Q: The target is a sarcosine oxidase subunit gamma family protein from Hyphomicrobiales.

Target sequence: MADIALAERRQKQGGRKAAAGNVTLTAASPASRLALRAPEPSLGPLSRALGMTLPTTAKTSATSANRRRHSLWLGPDEWLVIDENGADLVAECATSNSLCSAVDVSHRNVAILVDGVGAAACINAGCPQDLSLETFPAGGCSRTVLGKIEVVLFRTAETAFRVEVWRSFSDYAWDFLEDAARDS

Starting minibinder: MTLEERVAAVLREINADPGRSGRAARRALRRALREIAGEGRDARAAINRAVPVFLENHDELSKPVRRAFFRYVGPRTDGPERRRLHRAAFAD

Modelled complex:
């Protein structure tokens, strides 16, 4: 009984939703997250340790075989790794025995899922980036802005995005996107 | 009066009301731009003609008004123009 009630509370907190226009906003479920910086010689060992390739092409991502882990290129030596199963990513990087900076940001960041035919327009109400599929296809990712805050934007499907923000900016990001969806 | 003069006047009028919240400024701006654009399928073309007016005059506008302009107009512009608009709207 208590375990069921606790699960329901966690599900509701991770299930916050709003819908307006052609857009649905969903607070993403908890995930483990790794802010990774590494020099080029470490990428092979780190990729093997993480069970996936760390992409080296700008604004691209890679996805694990089980499709629950994503590595997002954020710069020449920088990635955000997201694991939807909650794996201990720092521990995994440690097994590579390679030079890197691996910081667990699982609790520092939250994410908003933006879904629907209006998703790109909703994000473009605060993000100047060209979100056409030609320029920013599914799997595309970028460190960019939403209004006045920095976000990591990840296109997960043709009409679906994951917006990663610092927890302290989560209310700002949610209110911004909700207002934008209503104006669509 | 030209479309451009009407847009400039609307921006100044909205900017002159110090008690208006950012959300209220956005609603007023959206309403006014729709009226100037004429309700219909050509709203995007008329809104695009408002872009240079905003870029020329944004220094005189408060942050809430500049951001209201971007929130409505940004999704309705192309990438290069949107970047200029964002810079003007969200600069400190």
């Amino acid at each position: 009984m208590a375990d069921i009630a606790l699960a329901e509370r966690r599900q509701k907190q991770g299930g916050r939703k709003a819908a307006a226009g052609n857009v649905t906003l969903t607070a993403a479920s908890p995930a483990s997250r790794l802010a990774l910086r590494a020099p080029e010689p470490s990428l092979g060992p780190l990729s093997r340790a993480l069970g996936m390739t760390l992409p080296t092409t700008a604004k691209t991502s890679a996805t694990s075989a089980n499709r629950r882990r994503h590595s997002l290129w954020l710069g020449p030596d920088e990635w955000l790794v997201i694991d939807e199963n909650g794996a201990d990513l720092v521990a995994e990087c440690a097994t590579s025995n390679s030079l890197c900076s691996a910081v667990d940001v699982s609790h520092r960041n939250v994410a908003i899922l933006v879904d629907g035919v209006g998703a790109a327009a909703c994000i473009n109400a605060g993000c100047p980036q060209d979100l056409s599929l030609e320029t920013f296809p599914a799997g595309g990712c970028s460190r960019t802005v939403l209004g006045k805050i920095e976000v990591v934007l990840f296109r997960t499907a043709e009409t679906a995005f994951r917006v990663e923000v610092w927890r302290s900016f989560s209310d700002y990001a949610w209110d911004f996107l909700e207002d934008a969806a209503r104006d669509s | 009066m030209t479309l451009e003069e009407r847009v400039a006047a609307v921006l100044r009028e909205i900017n002159a009301d110090p008690g208006r919240s950012g959300r209220a400024a956005r609603r007023a701006l959206r309403r006014a731009l729709r009226e100037i654009a004429g309700e219909g399928r050509d709203a995007r073309a008329a809104i695009n003609r408002a872009v240079p007016v905003f870029l020329e005059n944004h220094d005189e506008l408060s942050k809430p008004v500049r951001r209201a302009f971007f929130r409505y107009v940004g999704p309705r512009t192309d990438g290069p123009e949107r970047r200029r608009l964002h810079r003007a709207a969200f600069a400190d």

A: All structures and binding changes here are computed predictions, unconfirmed by measurement.

Q: What does G74Y do in the binder's fourth helix?

A: It is predicted to weaken binding greatly. Gly74 only grazes target Asn124, and the tyrosine candidate has no reliable placement. There is probably too little room for a ring.

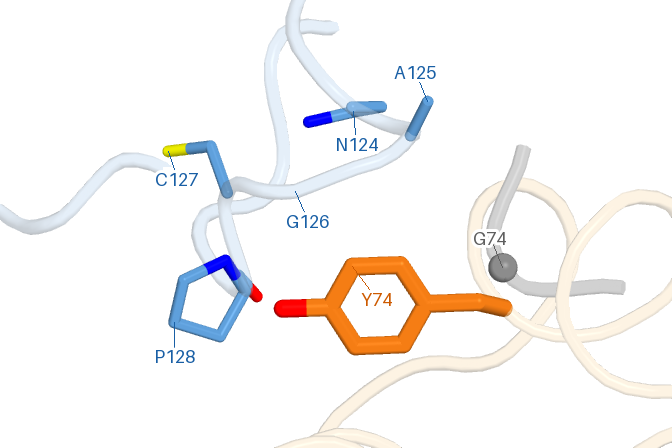
G74Y near target Asn124 to Pro128, with the old residue gray, the new one orange and the target's residues blue. Here and below, any dashes link polar atoms that lie close in one sampled model; some don't hold up in repeat predictions, and the text doesn't count them.

Q: And R26N+P75H, in helices 2 and 4?

A: The pair is predicted to weaken binding sharply. Arg26 forms salt bridges with target Asp179 and Asp183, while Pro75 rests against target Ala121, Asn124 and Ala125. No dependable complex emerges afterward, and either lost charge or added bulk could be responsible.

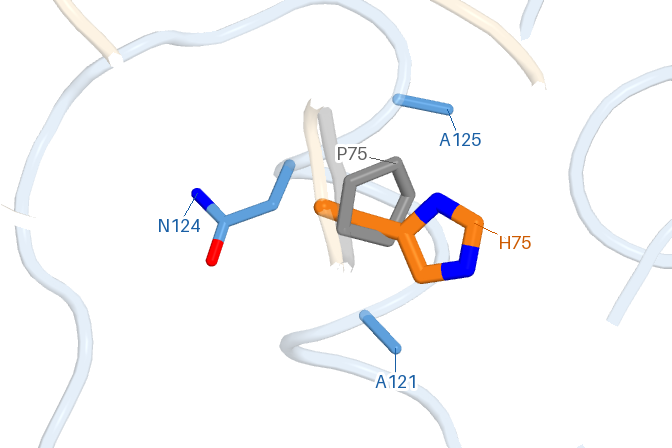
P75H beside target Ala121, Asn124 and Ala125.

Q: What about P18N, in a binder loop?

A: Predicted binding is essentially unchanged, so the starting design remains the template. Neither proline nor asparagine keeps in touch with the target.

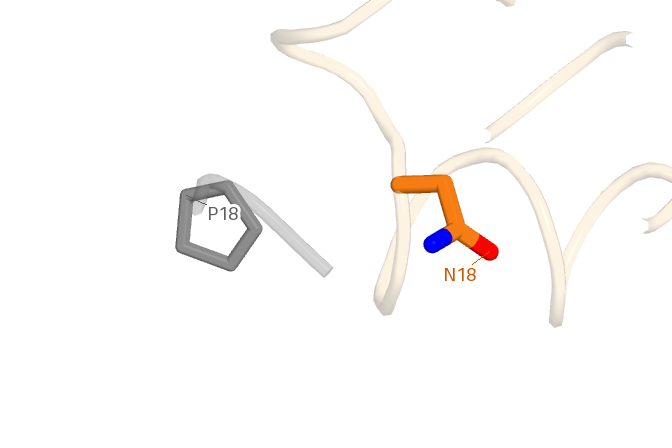
P18N, with no target residue close enough to show.

Q: How does R83K in helix 5 fare?

A: It is predicted to strengthen binding and becomes the template. Both side chains lie against target Pro128, and binder Arg30 loses its salt bridge to target Asp183. Lysine keeps the charge with a smaller tip that may fit better, but the contacts do not explain the gain.

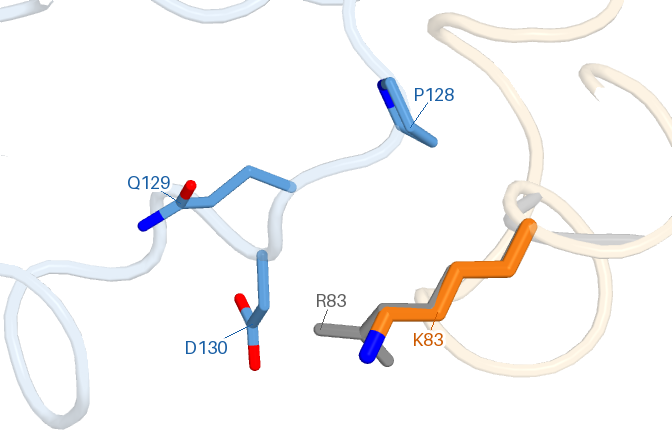
R83K near target Pro128, Gln129 and Asp130.

Q: What happens with F70M in helix 4?

A: This substitution is predicted to weaken binding severely. Phe70 covers target Ala125 and Gly126, whereas methionine leaves the docking uncertain. A flat, rigid ring probably suits these small residues better than a flexible chain.

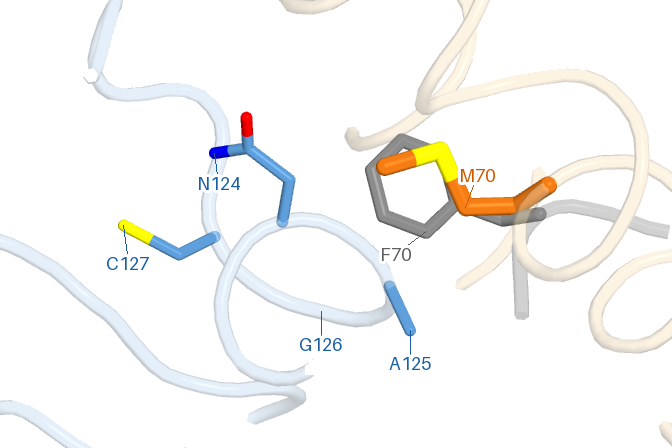
F70M beside target Asn124, Ala125, Gly126 and Cys127.

Q: And R82F+H86Y, both in helix 5?

A: Together they are predicted to weaken binding greatly. Arg82 touches target Asn124 and Pro128 and hydrogen-bonds to the backbone of Pro128 and Gln129. His86 bonds to the target backbone at Gly126 and Gly147 and touches Pro128 and Val145. The candidate cannot be placed reliably, perhaps because those bonds are disrupted, though the pair does not separate the two effects.

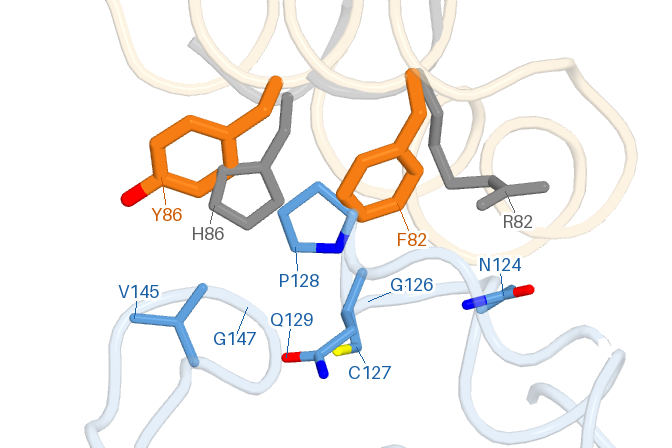
R82F+H86Y with target Asn124, Gly126, Pro128, Gln129, Val145 and Gly147.

Q: What does R82V do?

A: Valine is predicted to weaken binding. It keeps the contact with target Pro128, but no longer reaches Asn124 and cannot supply arginine's hydrogen bonds to the target backbone.

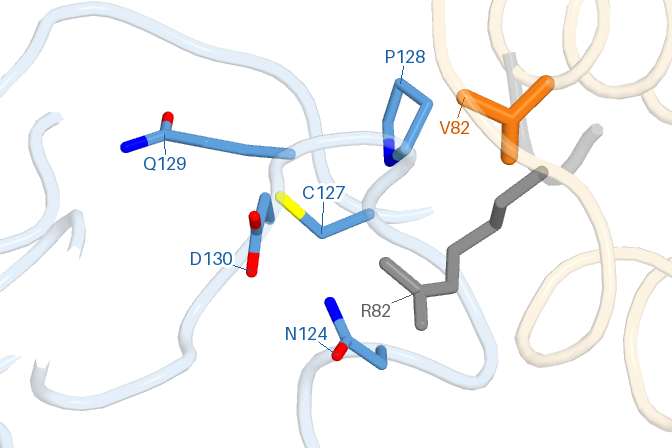
R82V near target Asn124, Pro128 and Gln129.

Q: And R82F by itself?

A: It is predicted to weaken binding sharply, even with His86 intact. Arginine's contacts give way to an unresolved complex, plausibly because this template relies on hydrogen bonds that phenylalanine cannot donate.

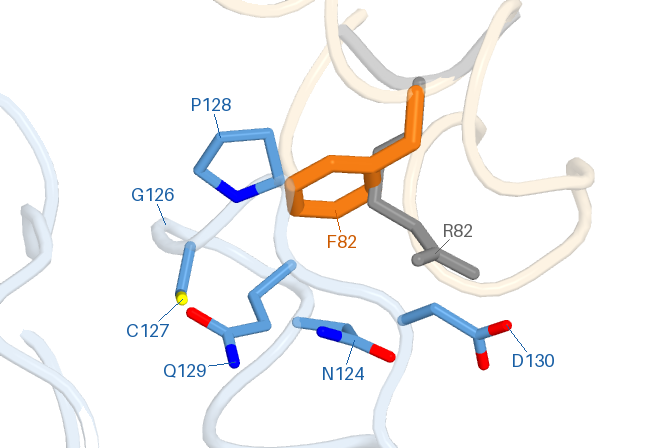
R82F beside target Asn124, Pro128 and Gln129.

Q: What comes of I14V in helix 1?

A: This candidate is predicted to strengthen binding, and Val14 joins Lys83 in the template. Neither isoleucine nor valine has a lasting target contact, but binder Arg30 now leans on target Asp183 and regains that salt bridge. The smaller side chain may act indirectly, by adjusting how the helices sit together.

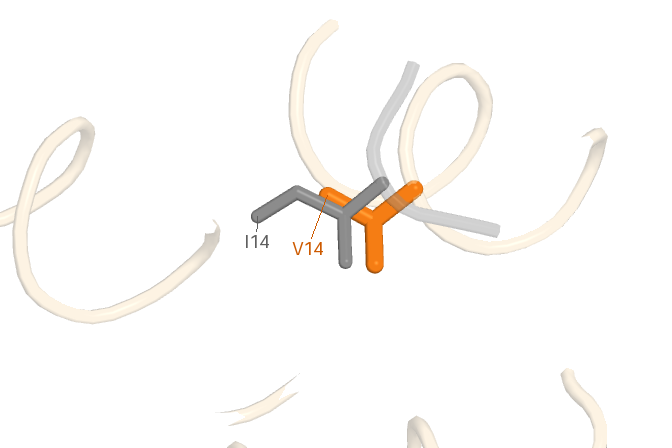
I14V, with no target residue in range.

Q: How about R71E in helix 4?

A: Reversing the charge is predicted to weaken binding. Arg71 lies against target Phe176, while Glu71 meets target Ala125 and sits near the similarly negative Asp183. The binder shifts: its Arg67 gains a salt bridge to target Asp179, and its Pro75 leaves target Ala121. Repulsion is a likely cause.

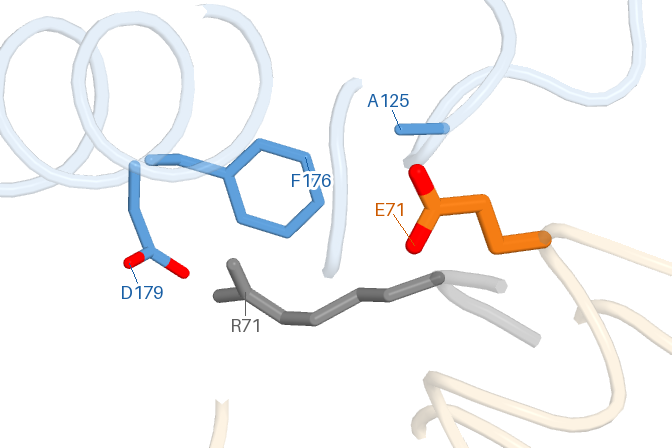
R71E near target Ala125, Phe176 and Asp179.

Q: What does R82F do now that Val14 is present?

A: Again it is predicted to weaken binding greatly. Here Arg82 touches target Asn124 and Pro128 and bonds to the Gln129 backbone. The ring cannot make that bond, and no trustworthy arrangement emerges.

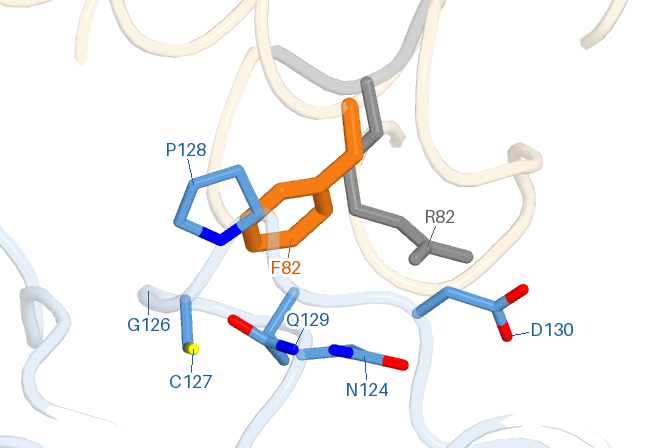
R82F with target Asn124, Pro128, Gln129 and Asp130.

Q: And P18R+R82F?

A: This pair is predicted to strengthen binding and becomes the template. Phe82 gives up arginine's hydrogen bond but spreads across target Asn124, Pro128 and Gln129. Binder Phe70 gains target Pro128, and binder Arg23 and Arg26 make new contacts with target Asp183, while the salt bridges from Arg26 to target Asp179 and Arg30 to Asp183 disappear.

Since R82F alone fares badly on the same template, P18R makes the difference in this pairing. Position 18 has no persistent target contact before or after, so the effect is presumably indirect. What P18R does alone is unknown.

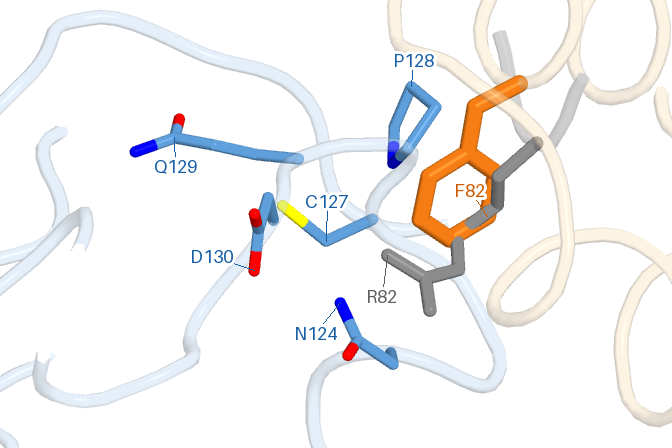
R82F beside target Asn124, Cys127, Pro128 and Gln129.

Q: What about H58Y in helix 3?

A: It is predicted to weaken binding severely. His58 has no regular partner on the target, yet tyrosine leaves the binding mode undefined. The contacts offer no explanation.

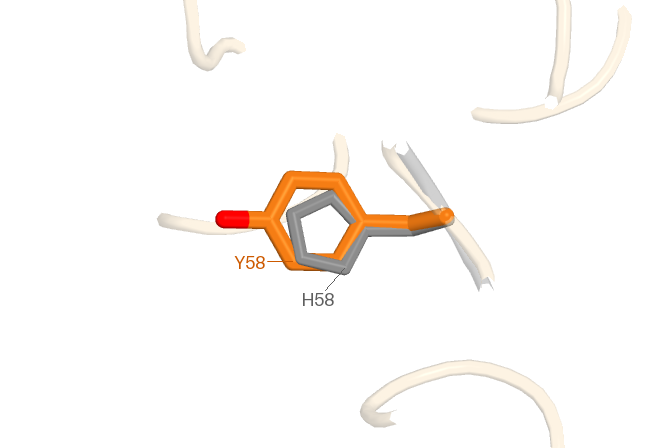
H58Y, with no target residue near enough to draw.

Q: How does G22N in helix 2 turn out?

A: Asparagine is predicted to weaken binding greatly. Gly22 just brushes target Asp183, and the candidate has no convincing fit. The binder may need glycine's small size or backbone freedom here.

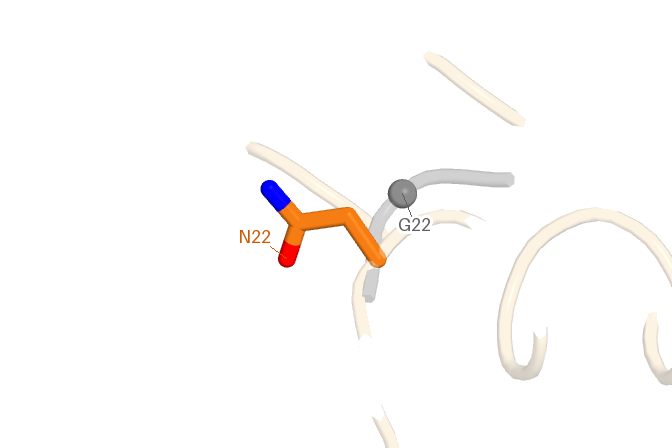
Close-up of G22N in the binder.

Q: And K83R, restoring the starting residue?

A: The reversal is predicted to weaken binding sharply. Lys83 rests on target Pro128, while arginine leaves the complex uncertain. This agrees with the earlier preference for lysine, perhaps because of its smaller tip.

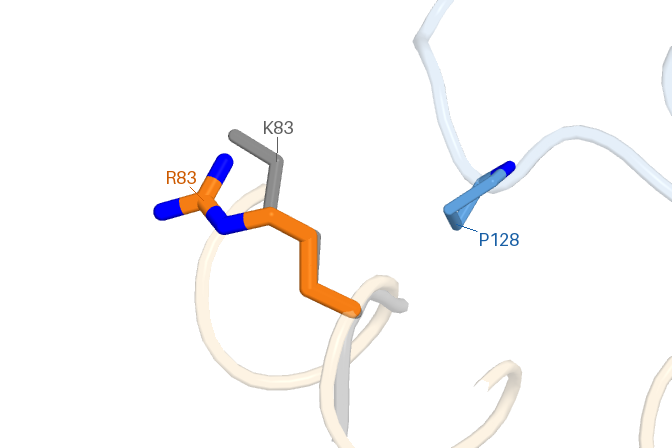
K83R beside target Pro128.

Q: What does R71W do?

A: Tryptophan is predicted to weaken binding greatly. In this template Arg71 touches target Ala125 and Ala180, hydrogen-bonds to the Ala180 backbone and forms a salt bridge with Asp183. The bulky, neutral ring cannot keep that bridge, which may be why the candidate has no reliable placement.

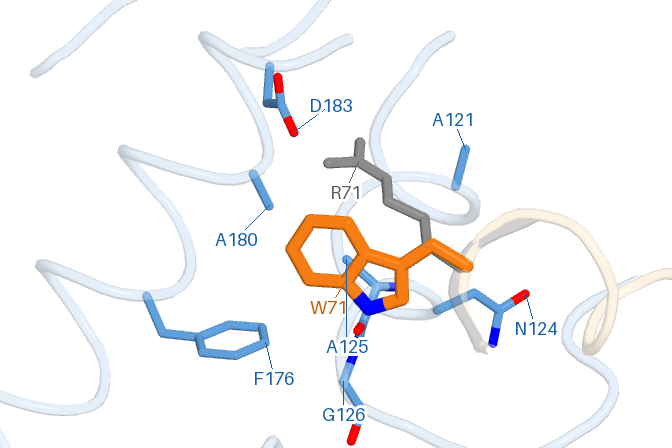
R71W near target Ala125, Phe176, Ala180 and Asp183.

Q: And the smaller R71T?

A: It too is predicted to weaken binding severely, with no clear docking. Threonine probably lacks the reach and charge for target Ala180 and Asp183, so excess bulk cannot explain every loss at this position.

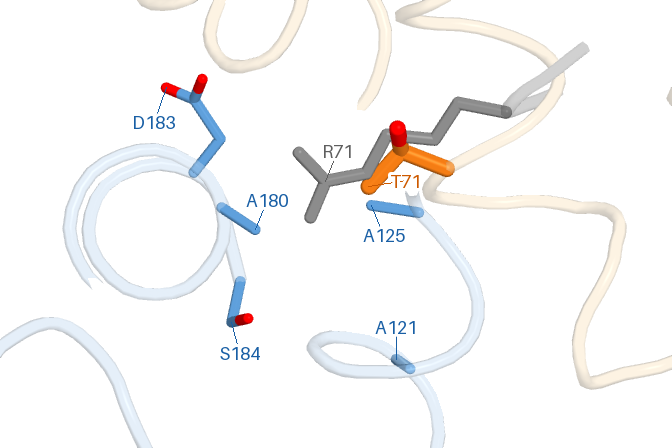
R71T near target Ala125, Ala180 and Asp183.

Q: What about R71E+D92P, which also changes the binder's tail?

A: The combination is predicted to weaken binding greatly, and the template stands. It removes the charges behind the salt bridges from Arg71 to target Asp183 and Asp92 to target Lys148, and no dependable complex remains. R71E is unfavorable on an earlier template, but each substitution's share here is unknown.

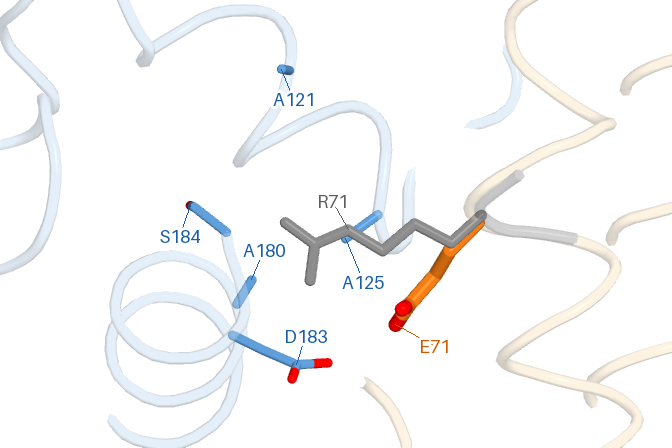
R71E near target Ala125, Ala180, Asp183 and Ser184.

Q: Which design is best overall?

A: The one carrying I14V+P18R+R82F+R83K. Together these are predicted to strengthen binding greatly over the start, with a confidently modelled interface.

Final sequence: MTLEERVAAVLREVNADRGRSGRAARRALRRALREIAGEGRDARAAINRAVPVFLENHDELSKPVRRAFFRYVGPRTDGPEFKRLHRAAFAD

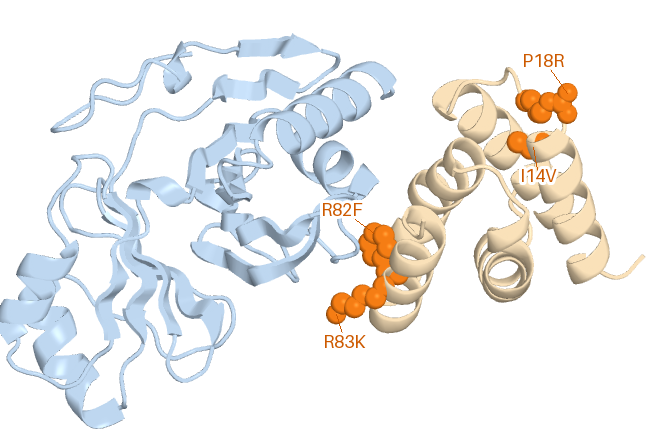
The final complex, with the target pale blue, the binder pale orange and the side chains from I14V+P18R+R82F+R83K as orange spheres.

Q: What does this target want from a binder?

A: The predictions favor rings over the target's surface from Asn124 to Gln129 and nearby. Binder Phe70 covers target Ala125, Gly126 and Pro128, His86 bonds to the target backbone at Gly126 and Gly147, and Phe90 meets those glycines and Phe176, though neither His86 nor Phe90 is tested alone. Beside target Pro128, they favor lysine at binder position 83 and arginine at 82, or phenylalanine there when Arg18 accompanies it.

They also favor complementary charge: binder Arg71, Arg26 and Arg23 around target Asp183, and binder Asp92 opposite target Lys148. Away from the interface, valine is preferred at binder position 14.

The predictions disfavor glutamate, threonine or tryptophan at binder position 71, methionine at 70, valine at 82, tyrosine at 58, and the larger residues tried in place of Gly22 and Gly74.